Designing a minibinder against a Nitrospirota protein

The target is an RNA 2-O ribose methyltransferase substrate binding domain-containing protein from Nitrospirota.

Target sequence, possibly a single domain: MPTSDFSSFAELTAAQSSRIKRLLKEKQVRDADQVFVMEGAKPIRELLRVKSPAIEAVVVTQPYLDTCEPAVRRSLEAQRVYLCRNTLFEKLSDATSSQGILAVIKKPAWEQAGIFKRPQMLGIYGECLQDPTNVGTIIRTAAAFGLDGLWLSADSADVFNPKIVRATAGTLLKLPVFIVKDAGNLARFQCTLLAADSSGKHARRLDEITSIPAKTIIAVGNESRGLSSDTLRAAAIRFHIPISQDAESLNVAASAAVAAYYFSRLPRE

Starting binder: SEEEMRELRRAYREVLERLRRLMPGEPEKALEILEEFHRQYPFDDEDFEAIRRLIREGDKEDLGISFTQVLSRAERRR

Backbone model:
Amino acid sequence: MPTSDFSSFAELTAAQSSRIKRLLKEKQVRDADQVFVMEGAKPIRELLRVKSPAIEAVVVTQPYLDTCEPAVRRSLEAQRVYLCRNTLFEKLSDATSSQGILAVIKKPAWEQAGIFKRPQMLGIYGECLQDPTNVGTIIRTAAAFGLDGLWLSADSADVFNPKIVRATAGTLLKLPVFIVKDAGNLARFQCTLLAADSSGKHARRLDEITSIPAKTIIAVGNESRGLSSDTLRAAAIRFHIPISQDAESLNVAASAAVAAYYFSRLPRE
Amino acid sequence: SEEEMRELRRAYREVLERLRRLMPGEPEKALEILEEFHRQYPFDDEDFEAIRRLIREGDKEDLGISFTQVLSRAERRR
């Protein structure tokens, strides 16, 4: 006889729902609690499958419990799970068509210094990247090319913003992401900055660079202004991606992707 | 009513169990079962066609997501 009464999970309390709403809206609450909200059946199923210790709590609706796979249902029994009515869940959901499951996830704690102790590393530094779409694309790109990390200036979009979390799914938990004040904070790690500078007369063509230092960070800048003068001065090499004369500029996420692909395949000095 | 909703939820669980057992190896049998279920418990034509496509593709995970959304919509009407 199936134990089809999944109502054994505790109901989500008003205090818990209020906390989730604040986690969705307020960076300072996410920072204070060191958690963020992940929504969606696929990324959460993956975390459940690998028994990720990052899950703090899971919130589900009854329709989700009725229609999820048995393996997922068994995995939920090992977690702190709360049942939420559909109408309340819709108020907690940022998606236009909710899937009846969300989770409160602990932020990963990455070891920054350890990345720079590797014999080789390649990463991206994003300066003042304010469009969540560009940040999400760069995260997915860096993970796809196996880069060692992403460094973002503090005035960049918060990667744990629900829009970015939704756009990156589980990738955000796999790629090391660090917040730094500026490029000067990276100088402490004895890495080399290669700076994208499409407007500079002193920038080399991307395809003329045929090797890169063992520890390299690709710097890309603000969607409108590019990289600050301080960051450009800190760079060992400035480069540009040649584009058609009729084009105004390449989107920053596209620039990062082209550079990440090209440099990731070069010999290390 | 509560009894009607309980019966609907049971029907959804049962049909999904049957469909998942047949997928991906027997999509034509799974489609017949879906069509019989839809006659008894109708839902939106767009959702029905999307679910039929998922059965042909053997996509068990998206099938569950689609049924969650259909069932959630039915529950909201109460």

All structures and binding outcomes here are computed predictions, and none has been measured in an experiment.

What happens with the swap Q69L, in the binder's fourth helix, where the glutamine hydrogen bonds to target S97? The design is expected to be a far weaker binder than its parent, the starting sequence. It cannot be placed reliably on the target, so we can only suspect that a greasy side chain suits this polar spot poorly.

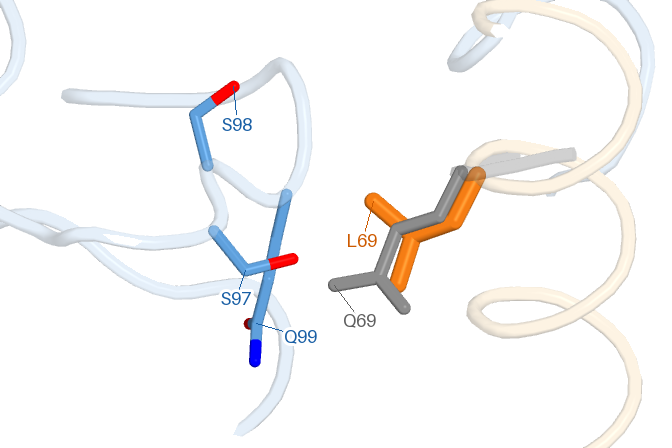
Q69L laid onto the parent's pose, with the old side chain gray, the new one orange and target S97, S98 and Q99 blue. The close-ups each come from a single predicted structure, whose polar contacts are dashed; the description keeps to bonds found in a majority of the models.

Binder L16, in the first helix, rests against target T67, so what does L16K do? A much weaker binder is expected, with no trustworthy arrangement of the complex. Putting a charge where leucine was packed is probably costly.

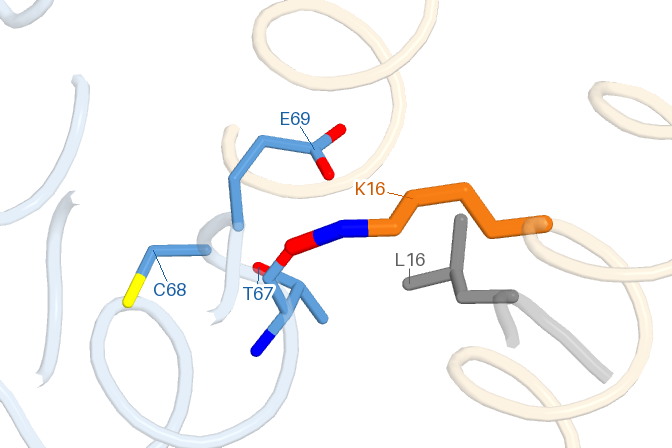
L16K beside target T67, C68 and E69.

How about T68V, where the fourth-helix threonine lies against target P63 and Y64 and hydrogen bonds to T67? This too is expected to bind far more weakly, and its docking is uncertain. Valine has nearly threonine's shape but no hydroxyl, which points to the missing hydrogen bond.

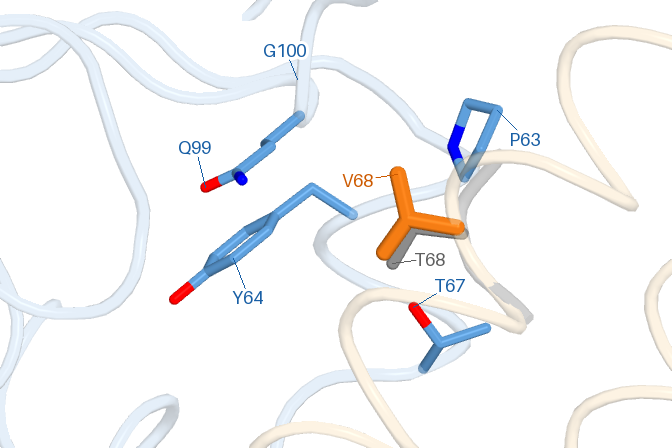
T68V among target P63, Y64, T67, Q99 and G100.

Binder R20, in the first helix, hydrogen bonds to the backbone of target T67 and C68 and leans on E69. What follows from R20Y? The design is expected to be a stronger binder and becomes the parent. Tyrosine keeps the bond to T67 and lies against C68 and E69, suggesting that its flat ring fits this surface well. Meanwhile, binder R13 stops packing against target D66 and sits near target R73.

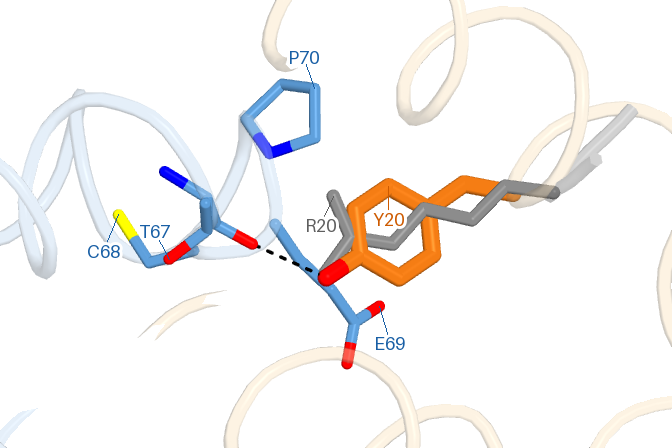
R20Y with target T67, C68, E69 and P70.

Does K60Q matter, given that this fourth-helix lysine sits against target E69? Predicted binding is far weaker. Glutamine only grazes E69, and losing a positive charge beside that acid may be the cause.

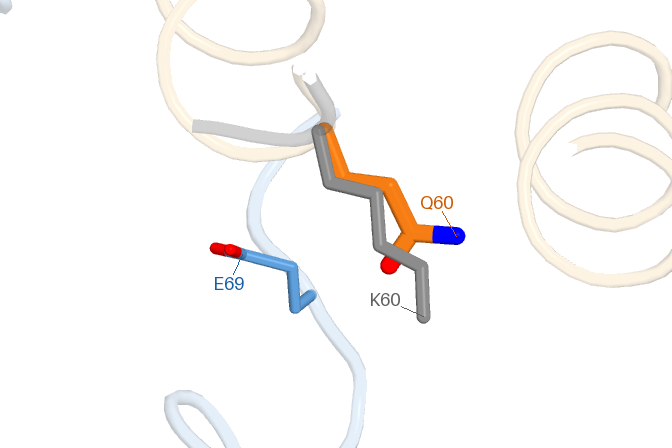
K60Q next to target E69.

Binder R9 touches target Q62 and forms a salt bridge with D66, binder R13 lies against target S4 and F6 near R73, and binder F67 touches target T67. What would R9G/R13K/F67Y do? Expect a far weaker binder, for which no dependable complex emerges. Glycine removes a salt bridge and may loosen the first helix, but the blame cannot be assigned to one swap.

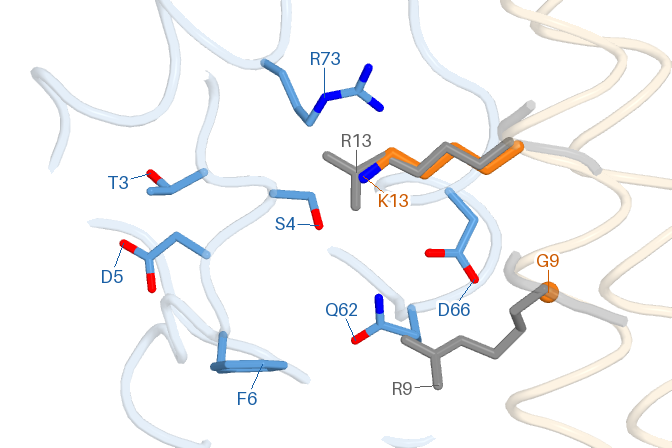
R9G and R13K with target residues including S4, F6, Q62, D66 and R73.

And E75L, where the fourth-helix glutamate contacts target P63 and hydrogen bonds to N86? This design is expected to be a stronger binder, so E75L joins R20Y in the parent. Leucine merely brushes P63, and binder R76 loses its packing against target E90, so these contacts do not explain the gain. Binder R13 no longer sits near the like charge of target R73, which may help.

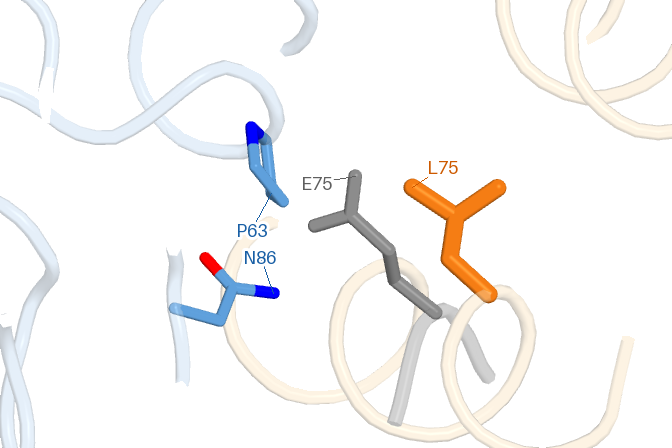
E75L with target P63 and N86.

In this parent, binder T68 meets target P63, Y64 and T67, binder Q69 hydrogen bonds to target S97 and S98, and binder S72 touches target P63. How does T68H/Q69K/S72V fare? A stronger binder is expected, and all three swaps carry forward. Histidine nestles against target P63, Y64 and Q99 and bonds to the Q99 backbone, valine stays on P63, and lysine finds no lasting partner. Binder E17 gains a salt bridge with target R73, while binder L71 leaves target D66.

Histidine may help by combining a ring with hydrogen bonding, though its contribution is not isolated. The bonds made by binder Q69 appear dispensable here, so Q69L may have suffered more from its hydrophobicity than from losing them.

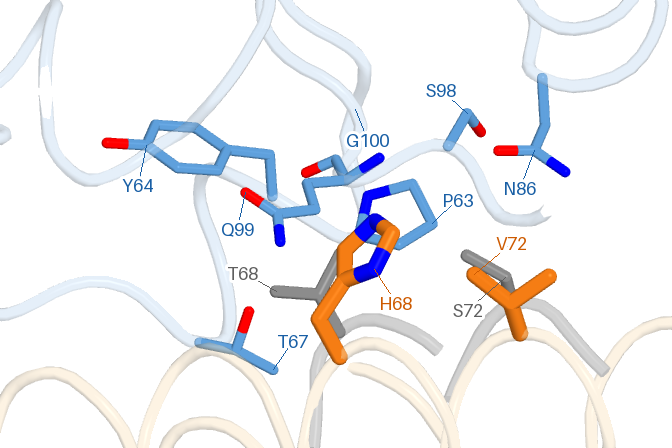
T68H and S72V with target residues including P63, Y64, T67 and Q99.

What of Y20L/K60E/R76N, when binder Y20 spans target T67 to P70, binder K60 touches target E69, and binder R76 forms a salt bridge with target E90? The result is expected to be a far weaker binder. Leucine hardly reaches P70, glutamate puts a negative charge beside E69, and asparagine only skims E90. Any of these could contribute, and the charge reversal agrees with the lesson of K60Q.

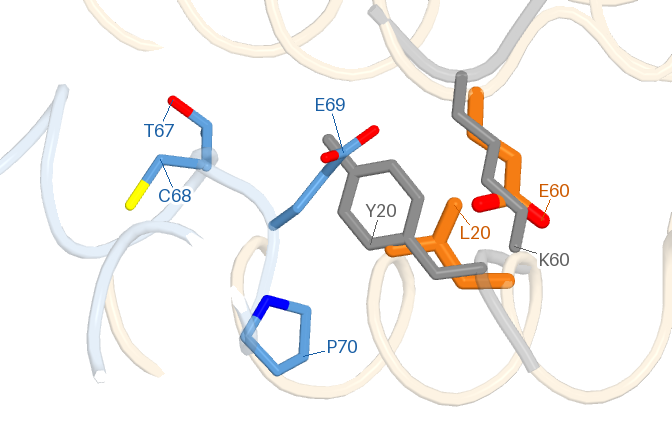
Y20L and K60E with target T67, C68, E69 and P70.

Binder R10, in the first helix, has no persistent contact with the target. What comes of R10Q? Predicted binding is essentially unchanged, and the parent stays. Glutamine has no regular partner either, which probably explains the indifference, although binder R13 picks up a salt bridge with target D5.

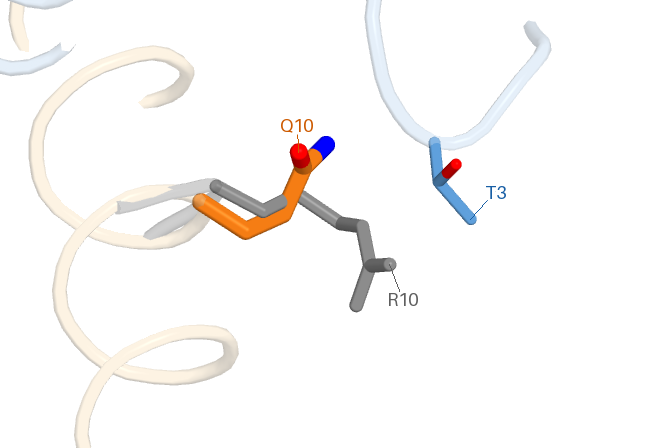
R10Q with target T3.

What if D62Y replaces the fourth-helix aspartate that forms a salt bridge with target K42? This design is expected to be a weaker binder. Tyrosine makes scant contact with K42, and binder I65 loses its packing there too. The charge pair seems to hold this patch together, and a new bridge from binder R13 to target D5 does not make up for it.

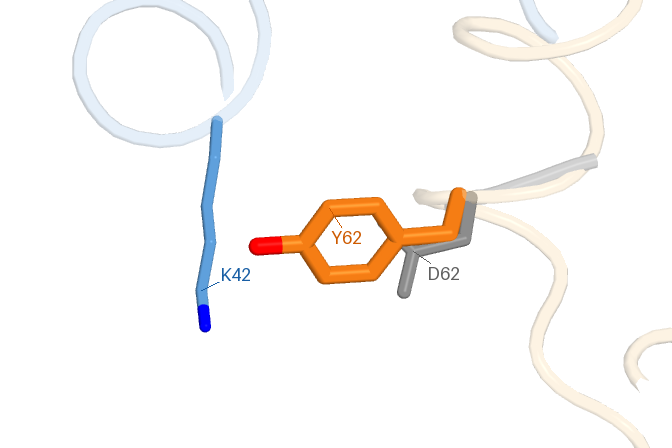
D62Y beside target K42.

Next door, binder E61 lies against target K42 and R45 and forms a salt bridge with R45. How does E61Q compare? It is expected to bind about as well as the parent and is not kept. Glutamine gives up the bridge but still rests on both residues, so packing may matter more than charge here.

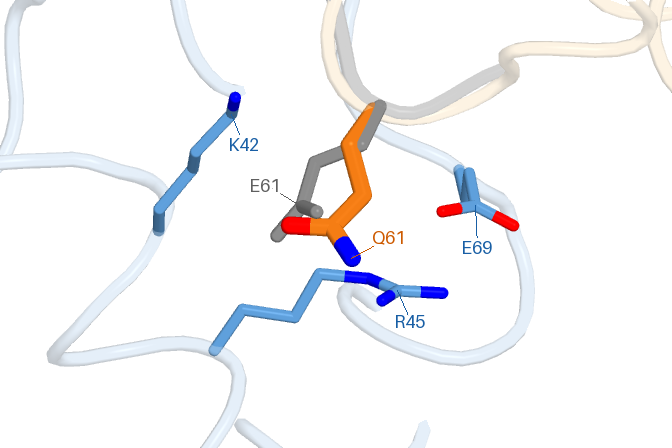
E61Q with target K42, R45 and E69.

Binder R9 engages target Q62 and D66, binder Y20 covers target T67 to P70, and binder F67 contacts target T67. Where does R9N/Y20L/F67N lead? To what is expected to be a much weaker binder, with no reliable placement on the target. Losing a salt bridge and both aromatic rings plausibly strips the grip on this stretch, though the effects cannot be separated.

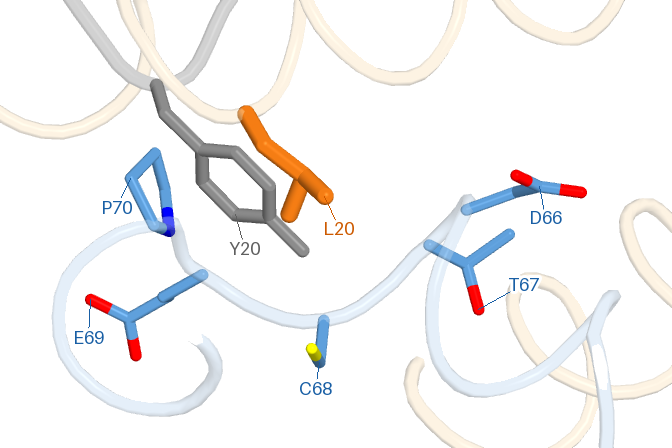
Y20L laid onto the parent's pose, with target D66 through P70.

What does H68Y bring, given that the histidine touches target P63, Y64 and Q99 and bonds to the Q99 backbone? The design is expected to be a comparable binder, and histidine stays. Tyrosine keeps those neighbors, adds target G100 and moves the backbone bond there. Either ring apparently supplies the packing and polar group that suit this site.

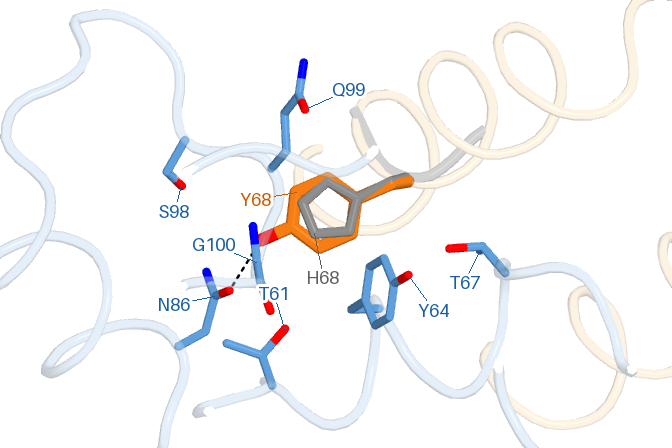
H68Y with target residues including Y64, Q99 and G100.

How does L16Q play out, at the binder leucine resting on target T67? A far weaker binder is expected. Glutamine still touches T67 and even bonds to its backbone, so the contacts alone do not account for the drop. Together with L16K, this suggests that the position needs a nonpolar side chain.

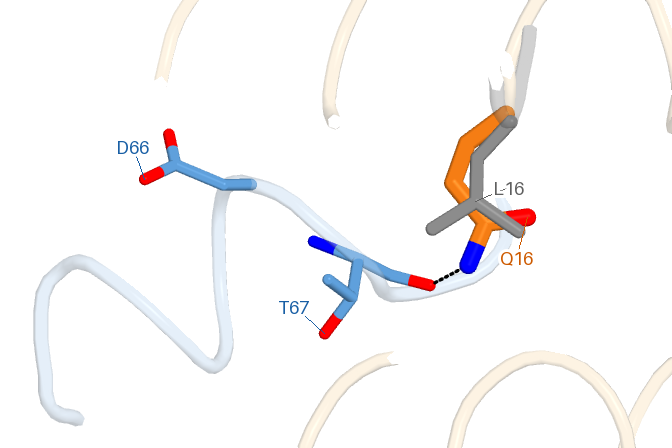
L16Q beside target D66 and T67.

The best design carries R20Y/T68H/Q69K/S72V/E75L. It is expected to be a far stronger binder than the start, and its interface is predicted with confidence.

Final sequence: SEEEMRELRRAYREVLERLYRLMPGEPEKALEILEEFHRQYPFDDEDFEAIRRLIREGDKEDLGISFHKVLVRALRRR

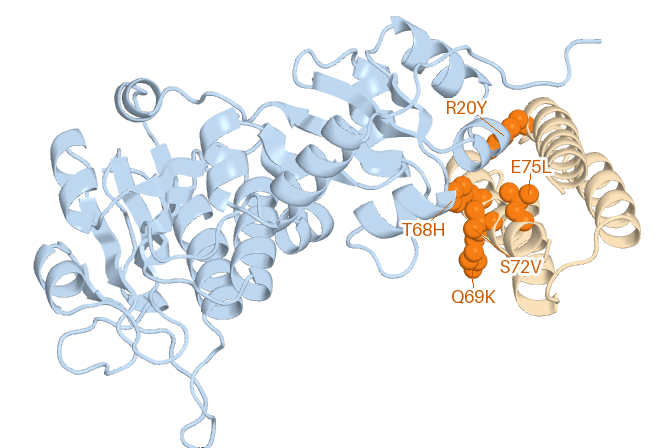
The whole final complex, with the target pale blue, the binder pale orange and side chains that differ from the start as orange spheres.

So what does this target want? The predictions favor a binder whose first and fourth helices grip the target from Q62 to P70. On the binder, that means nonpolar leucine at 16, tyrosine at 20, and a side chain at 68 that both packs and hydrogen bonds, such as histidine or tyrosine. Binder F67 covers target T67, binder L71 and V72 cover target P63, and leucine is preferred to glutamate at binder position 75.

Around that center, the predictions favor complementary charges, with binder K60 beside target E69 and binder D62 opposite target K42. Binder R9 and R13 also pair with target D66, binder E17 with target R73, and binder R76 with target E90, though none of these was swapped alone. Binder positions 10 and 61 tolerate glutamine. The changes to avoid, by these predictions, are a polar or charged residue at 16, valine at 68, leucine at 69, and loss of the charge at 60 or 62.